Q: The target is a DUF2960 domain-containing protein: MTHKVRYKFNGVAKEISFSYSRYRNMHEAVADAEGLDLTHFLQTEQRVATISKGKATVRNFRDAEFVKMGFTELYFLKNGQE

The starting nanobody, numbered sequentially along its chain, is: QVQLQESGGGLVQAGGSLRLSCKASGIILSISIVTWYRQAPGKERELVALIMSDGTTETVDSVKGRFTISRDNVQNTVYLEMNNLKPEDTAVYYCNADNVSRGLNYWGQGTQVTVSS

Predicted structure:
């Protein structure tokens, strides 16, 4: 199933199509669309995940780091493709 | 010319306390993830505690309630306060600073902690 993801990158609004067959989550999809290398981020995310008491810490880390990379207003269109 | 300098290690009796410091220059710790690791002789290096840029902390279960990580942004220093020390805490303790968005990752030289029974 293909989803639509909307986001701003450095203030510029964009929309891409996303599928879980290609990406684990929308964060990885938008980073790939902007040509960003997530290798270091993913290694650090795994370290946070290993020590975390719950998933909220990992999600908060990921959201904060994506803001630092320039992503804002990142979301799926609800009920699919809108 | 980034430097991380650990200090505060030493020899202490079981049940005692130490406070380790990781002072940084050339990298800003308040926008980094700072992690304490330790490595005992003959063992793999293991994660002990971390503090994130927003101040969130996590510690491994084996030191929960005994170790506290904290940060002083003015001094650009991260601390590991270790209480109720046990012989199994004996290790070289390393500080790691990771500014993920800038791709900067640095290690200190380590400080020895020895806990006698």
């Amino acid at each position: 199933m293909t989803h639509k993801v909307r986001y701003k990158f450095n203030g510029v609004a964009k929309e891409i199509s996303f599928s879980y067959s290609r990406y684990r989550n929308m964060h990885e999809a938008v980073a790939d669309a902007e040509g960003l290398d997530l290798t270091h981020f993913l290694q650090t995310e795994q370290r946070v995940a290993t020590i975390s008491k719950g998933k909220a810490t990992v999600r908060n880390f990921r959201d904060a780091e994506f803001v630092k990379m320039g992503f804002t207003e990142l979301y799926f269109l609800k009920n699919g493709q809108e | 010319q980034v430097q991380l300098q650990e200090s505060g290690g030493g020899l202490v009796q079981a049940g005692g306390s130490l406070r380790l410091s990781c002072k940084a220059s050339g990298i800003i710790l308040s926008i980094s993830i700072v992690t304490w690791y330790r490595q005992a002789p003959g063992k793999e290096r293991e994660l002990v505690a971390l503090i994130m840029s927003d101040g969130t902390t996590e510690t491994v279960d084996s030191v929960k309630g005994r170790f506290t990580i904290s940060r002083d942004n003015v001094q650009n220093t991260v601390y590991l306060e270790m209480n109720n020390l046990k012989p199994e805490d004996t290790a070289v303790y390393y500080c790691n600073a990771d500014n993920v968005s800038r791709g900067l990752n640095y290690w200190g030289q380590g400080t020895q902690v020895t806990v006698s029974s």

A: All structures and binding effects described here are predicted, not measured.

Q: What happens with the binder edits I33L in CDR1 and V100Y in CDR3?

A: The pair ranks worse than the start, which remains the working design. Binder I33 rests against target F61, whereas leucine only grazes target T44 and V48. Binder V100 sits among target F41, T44, F61 and E65; tyrosine keeps F41 but otherwise shifts to H40 and M69. Both positions let go of the F61 ring, a plausible cost.

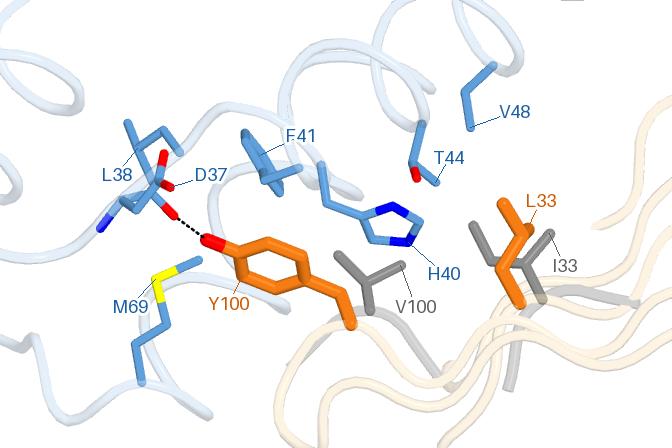
V100Y and I33L near target H40, F41, T44, V48 and M69, with old side chains gray, new ones orange and target residues blue. Throughout, dashed lines are the polar contacts of just the one model drawn; the description keeps to bonds found in a majority of the models.

Q: How about T56P in CDR2 with D98S in CDR3?

A: That ranks far worse. Binder D98 hydrogen-bonds to target H40 and T44 and forms a salt bridge with R47, while binder T56 just brushes target T57. The variant cannot be placed reliably. Serine lacks the charge and proline restricts the backbone, so either could be responsible.

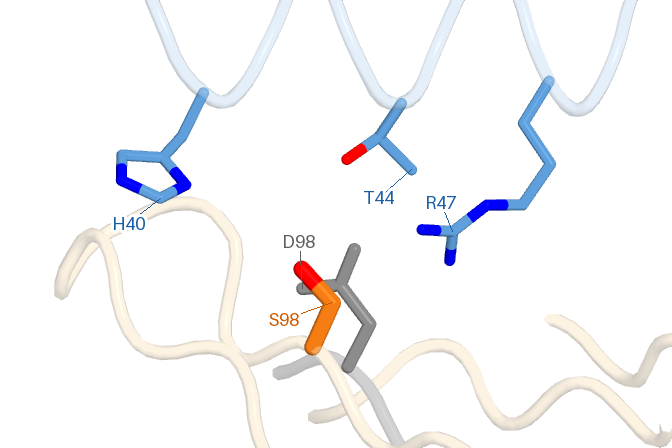
D98S beside target H40, T44 and R47.

Q: And E58K in CDR2 with N105G in CDR3?

A: The ranking is about the same, so neither is kept. Lysine still lies against target I51 and T57 but loses glutamate's contact with S52 and hydrogen bond to T57. Glycine largely gives up target H40, while binder T35 and Y37 pick up target R47. Gains and losses may cancel.

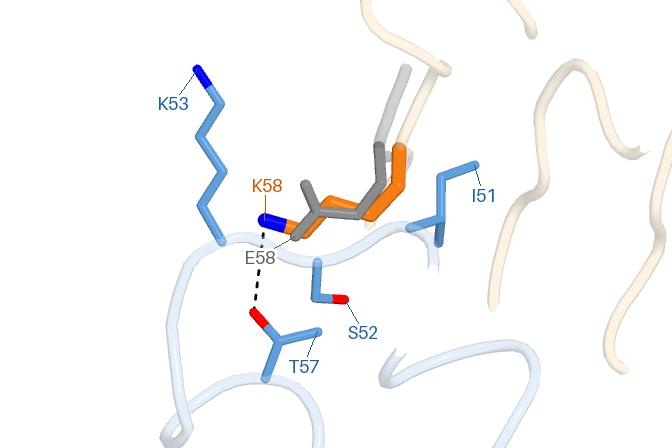
E58K with target I51, S52, K53 and T57.

Q: What do V100D and G103L do in CDR3?

A: They rank far worse, leaving no dependable model of the complex. Binder G103 had only a glancing contact with target H40, but valine was nestled against target F41 and F61. Burying a carboxylate beside aromatic rings is probably costly, though replacing a flexible glycine could also strain the loop.

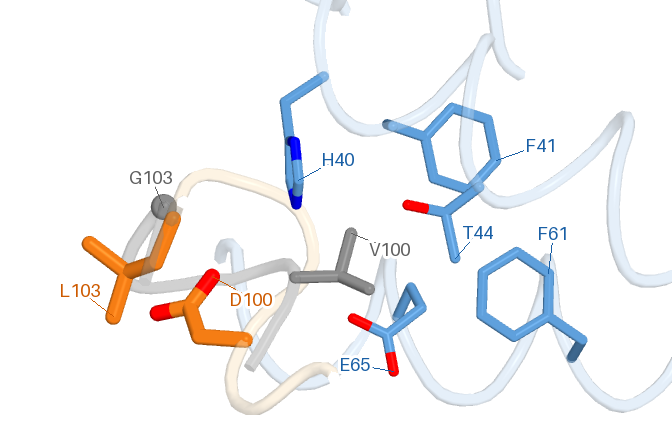
V100D and G103L near target H40, F41, T44, F61 and E65.

Q: Suppose T35S in CDR1 comes with E58D and, in CDR3, S101W?

A: It ranks about level, and the working design stands. Where binder S101 meets target K68, tryptophan spreads across target L36, L38, F41, E65, F66 and M69 and hydrogen-bonds to the E65 backbone. However, the shorter D58 holds only target I51, binder S35 leaves target R47, and binder M52 and V100 lose target T57 and T44 respectively. A broad new patch need not bring a net gain.

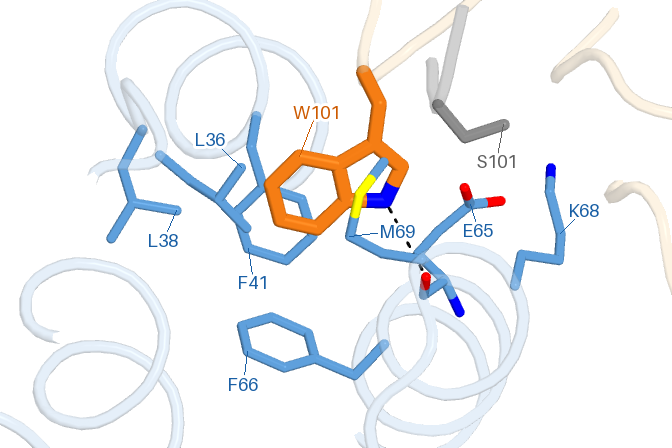
S101W among target L36, L38, F41, E65, F66, K68 and M69.

Q: What about E58W with N96Y in CDR3?

A: This trial ranks worse. Glutamate fitted against target I51, S52 and T57, and binder N96 lay just within reach of target R47. The large rings may crowd these sites, but the variant's placement is too uncertain to tell.

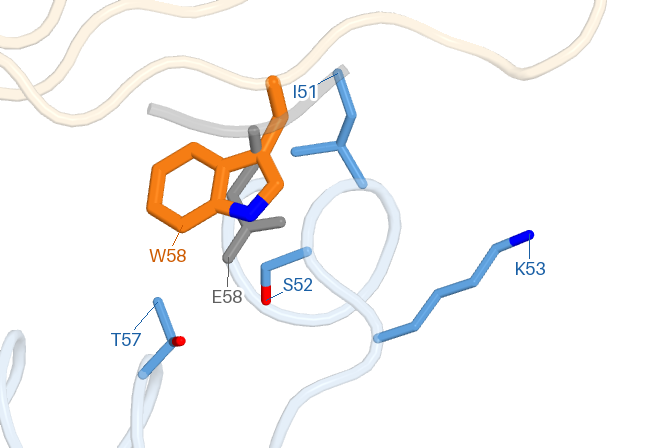
E58W alongside target I51, S52, K53 and T57.

Q: How do M52L in CDR2 and L104K in CDR3 fare?

A: They rank better, and both enter the working design. Methionine touched target V48, T57 and F61, while leucine keeps only F61. Binder L104 had no stable partner, and lysine merely skims target H40. These contacts do not explain the gain, and neither edit can be credited alone.

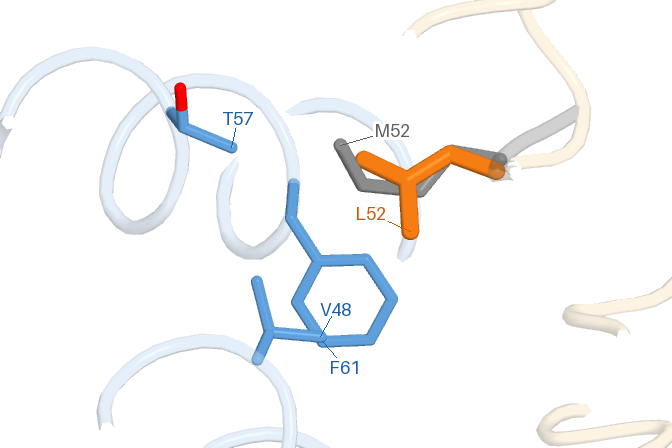
M52L next to target V48, T57 and F61.

Q: From there, what comes of I31R in CDR1, L52G and V100T?

A: The variant ranks far worse and has no trustworthy docked arrangement. Binder L52 and V100 both leaned on target F61. Glycine removes one side chain and threonine makes the other more polar, which likely erodes the hydrophobic center. Arginine also brings positive charge to where isoleucine grazed target K68.

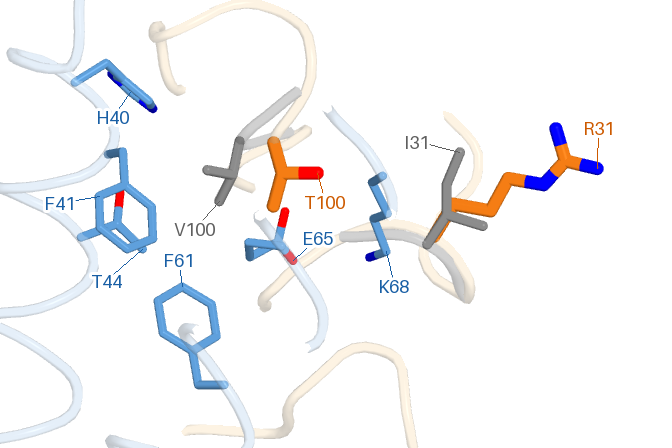
V100T and I31R, with the variant laid onto the earlier design's pose, near target F41, T44, F61, E65 and K68.

Q: And D98N together with S101L?

A: Together they rank worse. Asparagine preserves the hydrogen bonds to target H40 and T44 but cannot form the salt bridge with R47. Leucine trades serine's faint touch on target E65 for packing against K68 and M69, and binder T35 and N105 gain hydrogen bonds to target R47. The lost charge pair may outweigh these additions, although the leucine could also be at fault.

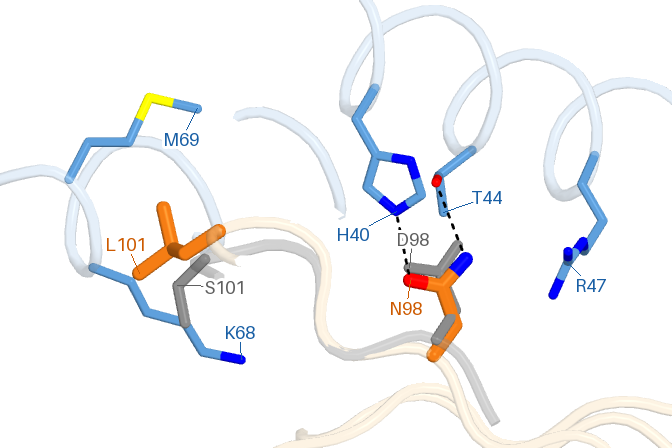
D98N and S101L with target H40, T44, R47, K68 and M69.

Q: What is the result of T35E with N96R?

A: There is little change in rank, and neither is carried forward. Both original residues sit at the fringe of target R47. Glutamate now forms a salt bridge with it, but the new arginine puts a like charge nearby, so attraction and repulsion may offset each other. Binder framework residue L47 also loses target R47, while the binder I31 backbone gains a hydrogen bond to target K68.

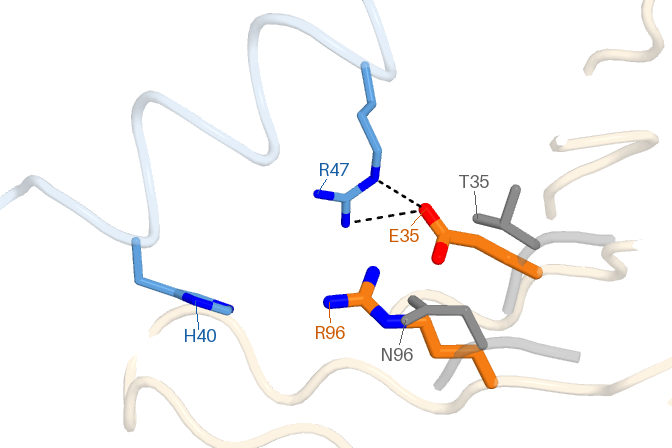
N96R and T35E near target H40 and R47.

Q: Where does E58L with D98Y land?

A: It ranks far worse. The edits remove the acidic groups that hydrogen-bond to target T57 at one end of the site and hold target H40, T44 and R47 at the other. Losing both polar anchors may be too much, though no reliable complex emerges to show what the replacements do.

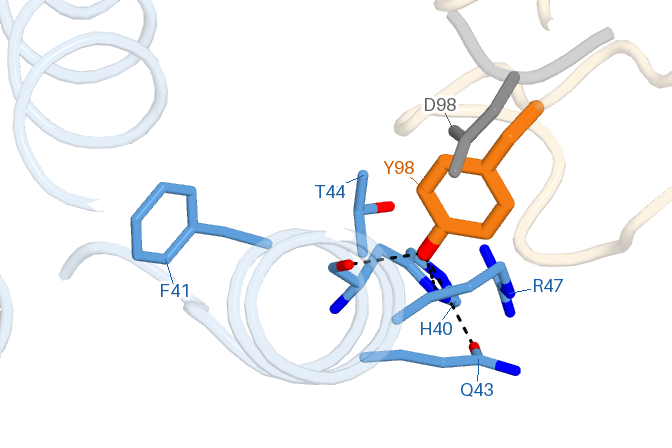
D98Y beside target H40, F41, Q43, T44 and R47.

Q: What about L50T and T56M in CDR2, plus V100I?

A: These also rank far worse, with no clear binding geometry. Binder L50 covered target V48 and I51, a greasy surface that threonine probably suits less well. Isoleucine might overfill valine's place between target F41 and F61. Binder T56 hardly met target T57, but its edit cannot be ruled out.

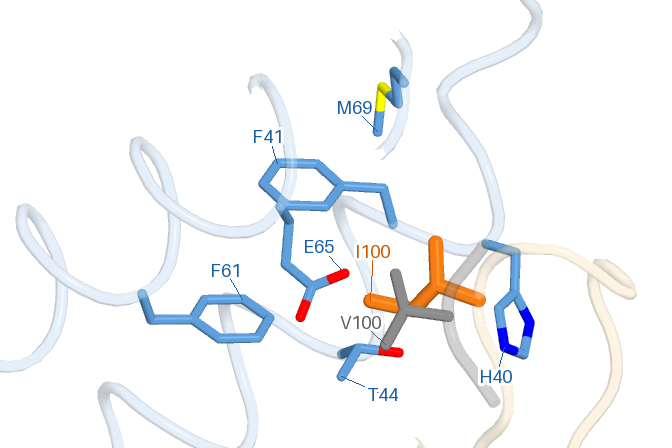
V100I amid target F41, T44, F61, E65 and M69.

Q: And L50V, V100R and K104A?

A: Again the design ranks far worse, and its position on the target is unresolved. Valine shortens the side chain reaching target V48 and I51, and arginine puts a long, charged group where binder V100 met target F41 and F61. Either seems a likelier cause than losing lysine's slight contact with target H40.

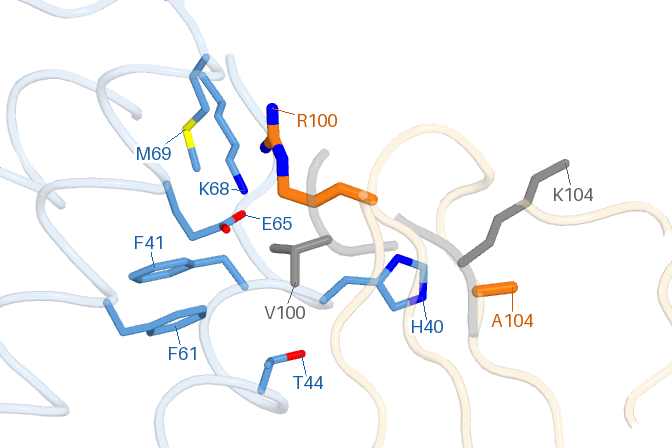
V100R and K104A near target H40, F41, F61, E65 and K68.

Q: How does the combination of I33V, E58K and, in CDR2, T59A do?

A: It ranks better and becomes the working design. Valine retains target F61. Lysine lies along target I51, S52 and T57 without glutamate's hydrogen bond, and alanine, like threonine, scarcely reaches target I51. Binder L52 gains target V48, while binder S101 and the I31 backbone engage target K68. The smaller residues may let the loops settle closer. E58K also appeared in a level trial, so it cannot simply take the credit.

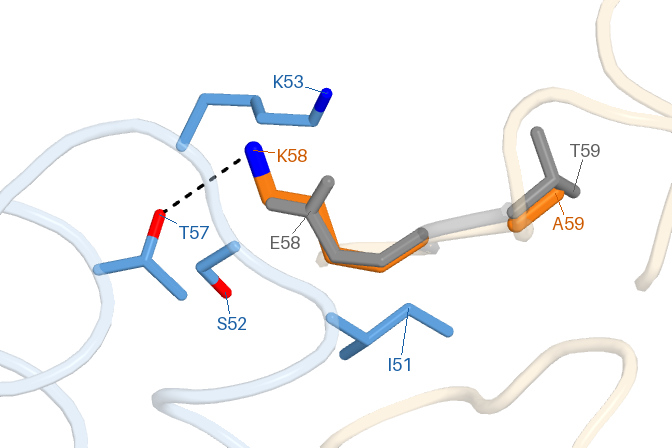
E58K and T59A alongside target I51, S52, K53 and T57.

Q: What follows from T56N and D98T?

A: The result ranks worse. Threonine hydrogen-bonds to target R47 but gives up aspartate's salt bridge and its bonds to target H40 and T44. Asparagine loses a marginal touch on target T57. Some contacts appear elsewhere, such as binder V33 with target T44, but binder I31, L52 and V100 lose target K68, V48 and F61 respectively, suggesting a less favorable seating overall.

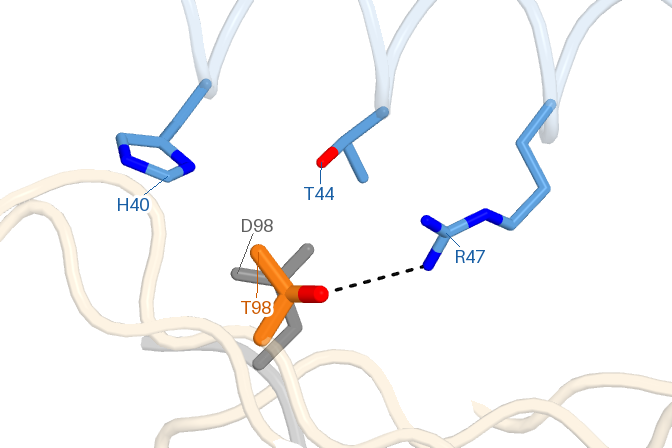
D98T with target H40, T44 and R47.

Q: What if D98Y is paired with its CDR3 neighbor N99S?

A: That ranks about the same and is not adopted. Tyrosine replaces aspartate's polar network with packing against target H40, F41 and T44, and binder T35 and Y37 move against target R47. Binder V100 cedes target F41 and T44, and position 99 has no lasting contact either way. Packing can apparently stand in for the charge here, so tyrosine's earlier result may reflect E58L or the different background.

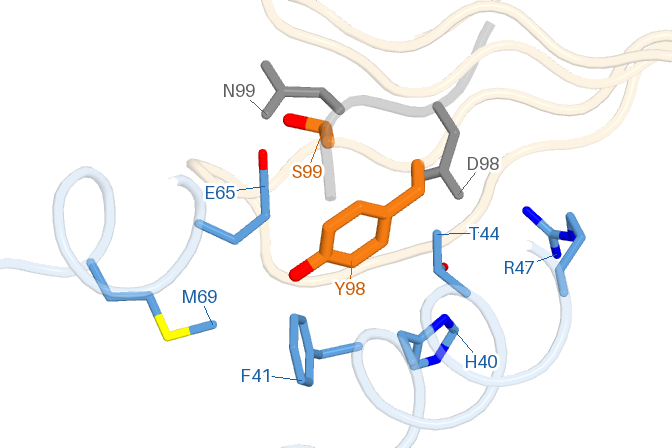
D98Y and N99S near target H40, F41, T44 and R47.

Q: How about N99L with G103A?

A: This pair ranks better, and the working design takes both. Alanine's methyl group rests on target H40, which glycine hardly reached. Neither asparagine nor leucine at binder position 99 holds a target contact. The added packing or a steadier CDR3 could explain the gain, but the trial does not separate the edits.

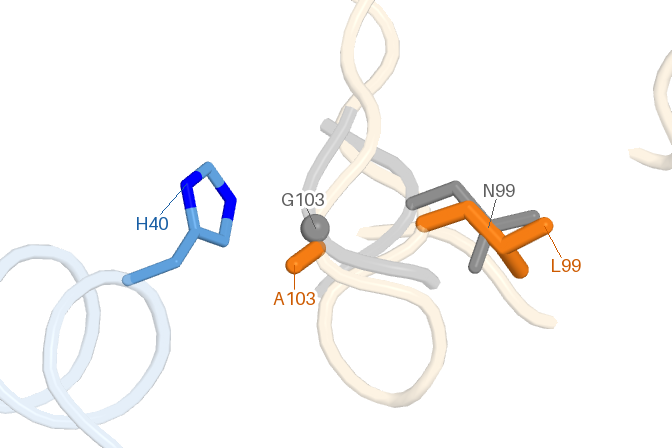
G103A and N99L with target H40.

Q: What do I31L, K58L and D98H give?

A: They rank far worse and are dropped. Binder position 31 keeps its backbone bond to target K68. Histidine still hydrogen-bonds to target H40 and T44 but lacks the R47 salt bridge, and binder L58 keeps target I51 and S52 while losing T57. Binder L52 also loses target V48, and binder S101 its backbone bond to target E65. These losses may add up, though none clearly accounts for so large a drop.

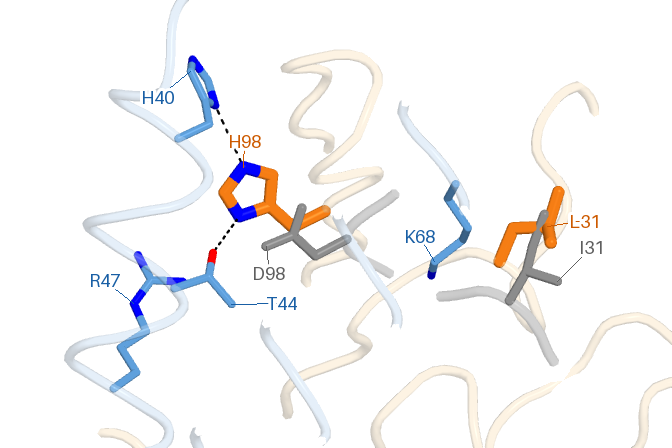
D98H and I31L near target H40, T44, R47 and K68.

Q: Which design is best overall?

A: It carries I33V, M52L, E58K, T59A, N99L, G103A and L104K: QVQLQESGGGLVQAGGSLRLSCKASGIILSISVVTWYRQAPGKERELVALILSDGTTKAVDSVKGRFTISRDNVQNTVYLEMNNLKPEDTAVYYCNADLVSRAKNYWGQGTQVTVSS

It ranks far better than the start, and its interface is predicted with moderate confidence.

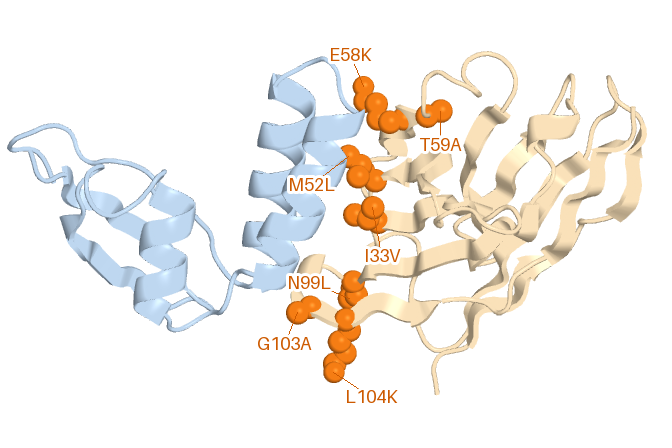
The whole final complex, with the target pale blue, the binder pale orange and side chains that differ from the start as orange spheres.

Q: So what does this target want from a binder?

A: The predictions favor compact hydrophobic side chains against its helices. Binder V33, L52 and V100 surround target F61, with V100 also meeting target F41, while binder L47, L50 and V60 cover target I51. Every trial replacing V100 or L50 ranks worse or far worse, always alongside other edits, so both are best retained.

Beside that core, the predictions favor aspartate at binder position 98, linking target H40, T44 and R47. Tyrosine draws level in one setting, but no trial replacing it ranks better. Binder position 58 accepts lysine, glutamate or aspartate, with lysine's long stem lying along target I51, S52 and T57. At the rim, binder A103 and N105 rest on target H40, and binder S53, S101 and the I31 backbone engage target K68.

The changes to avoid, on these predictions, are charge, polarity or extra bulk at binder position 100, smaller side chains at 50, glycine at 52, and leucine or tryptophan at 58, particularly when D98 is replaced as well.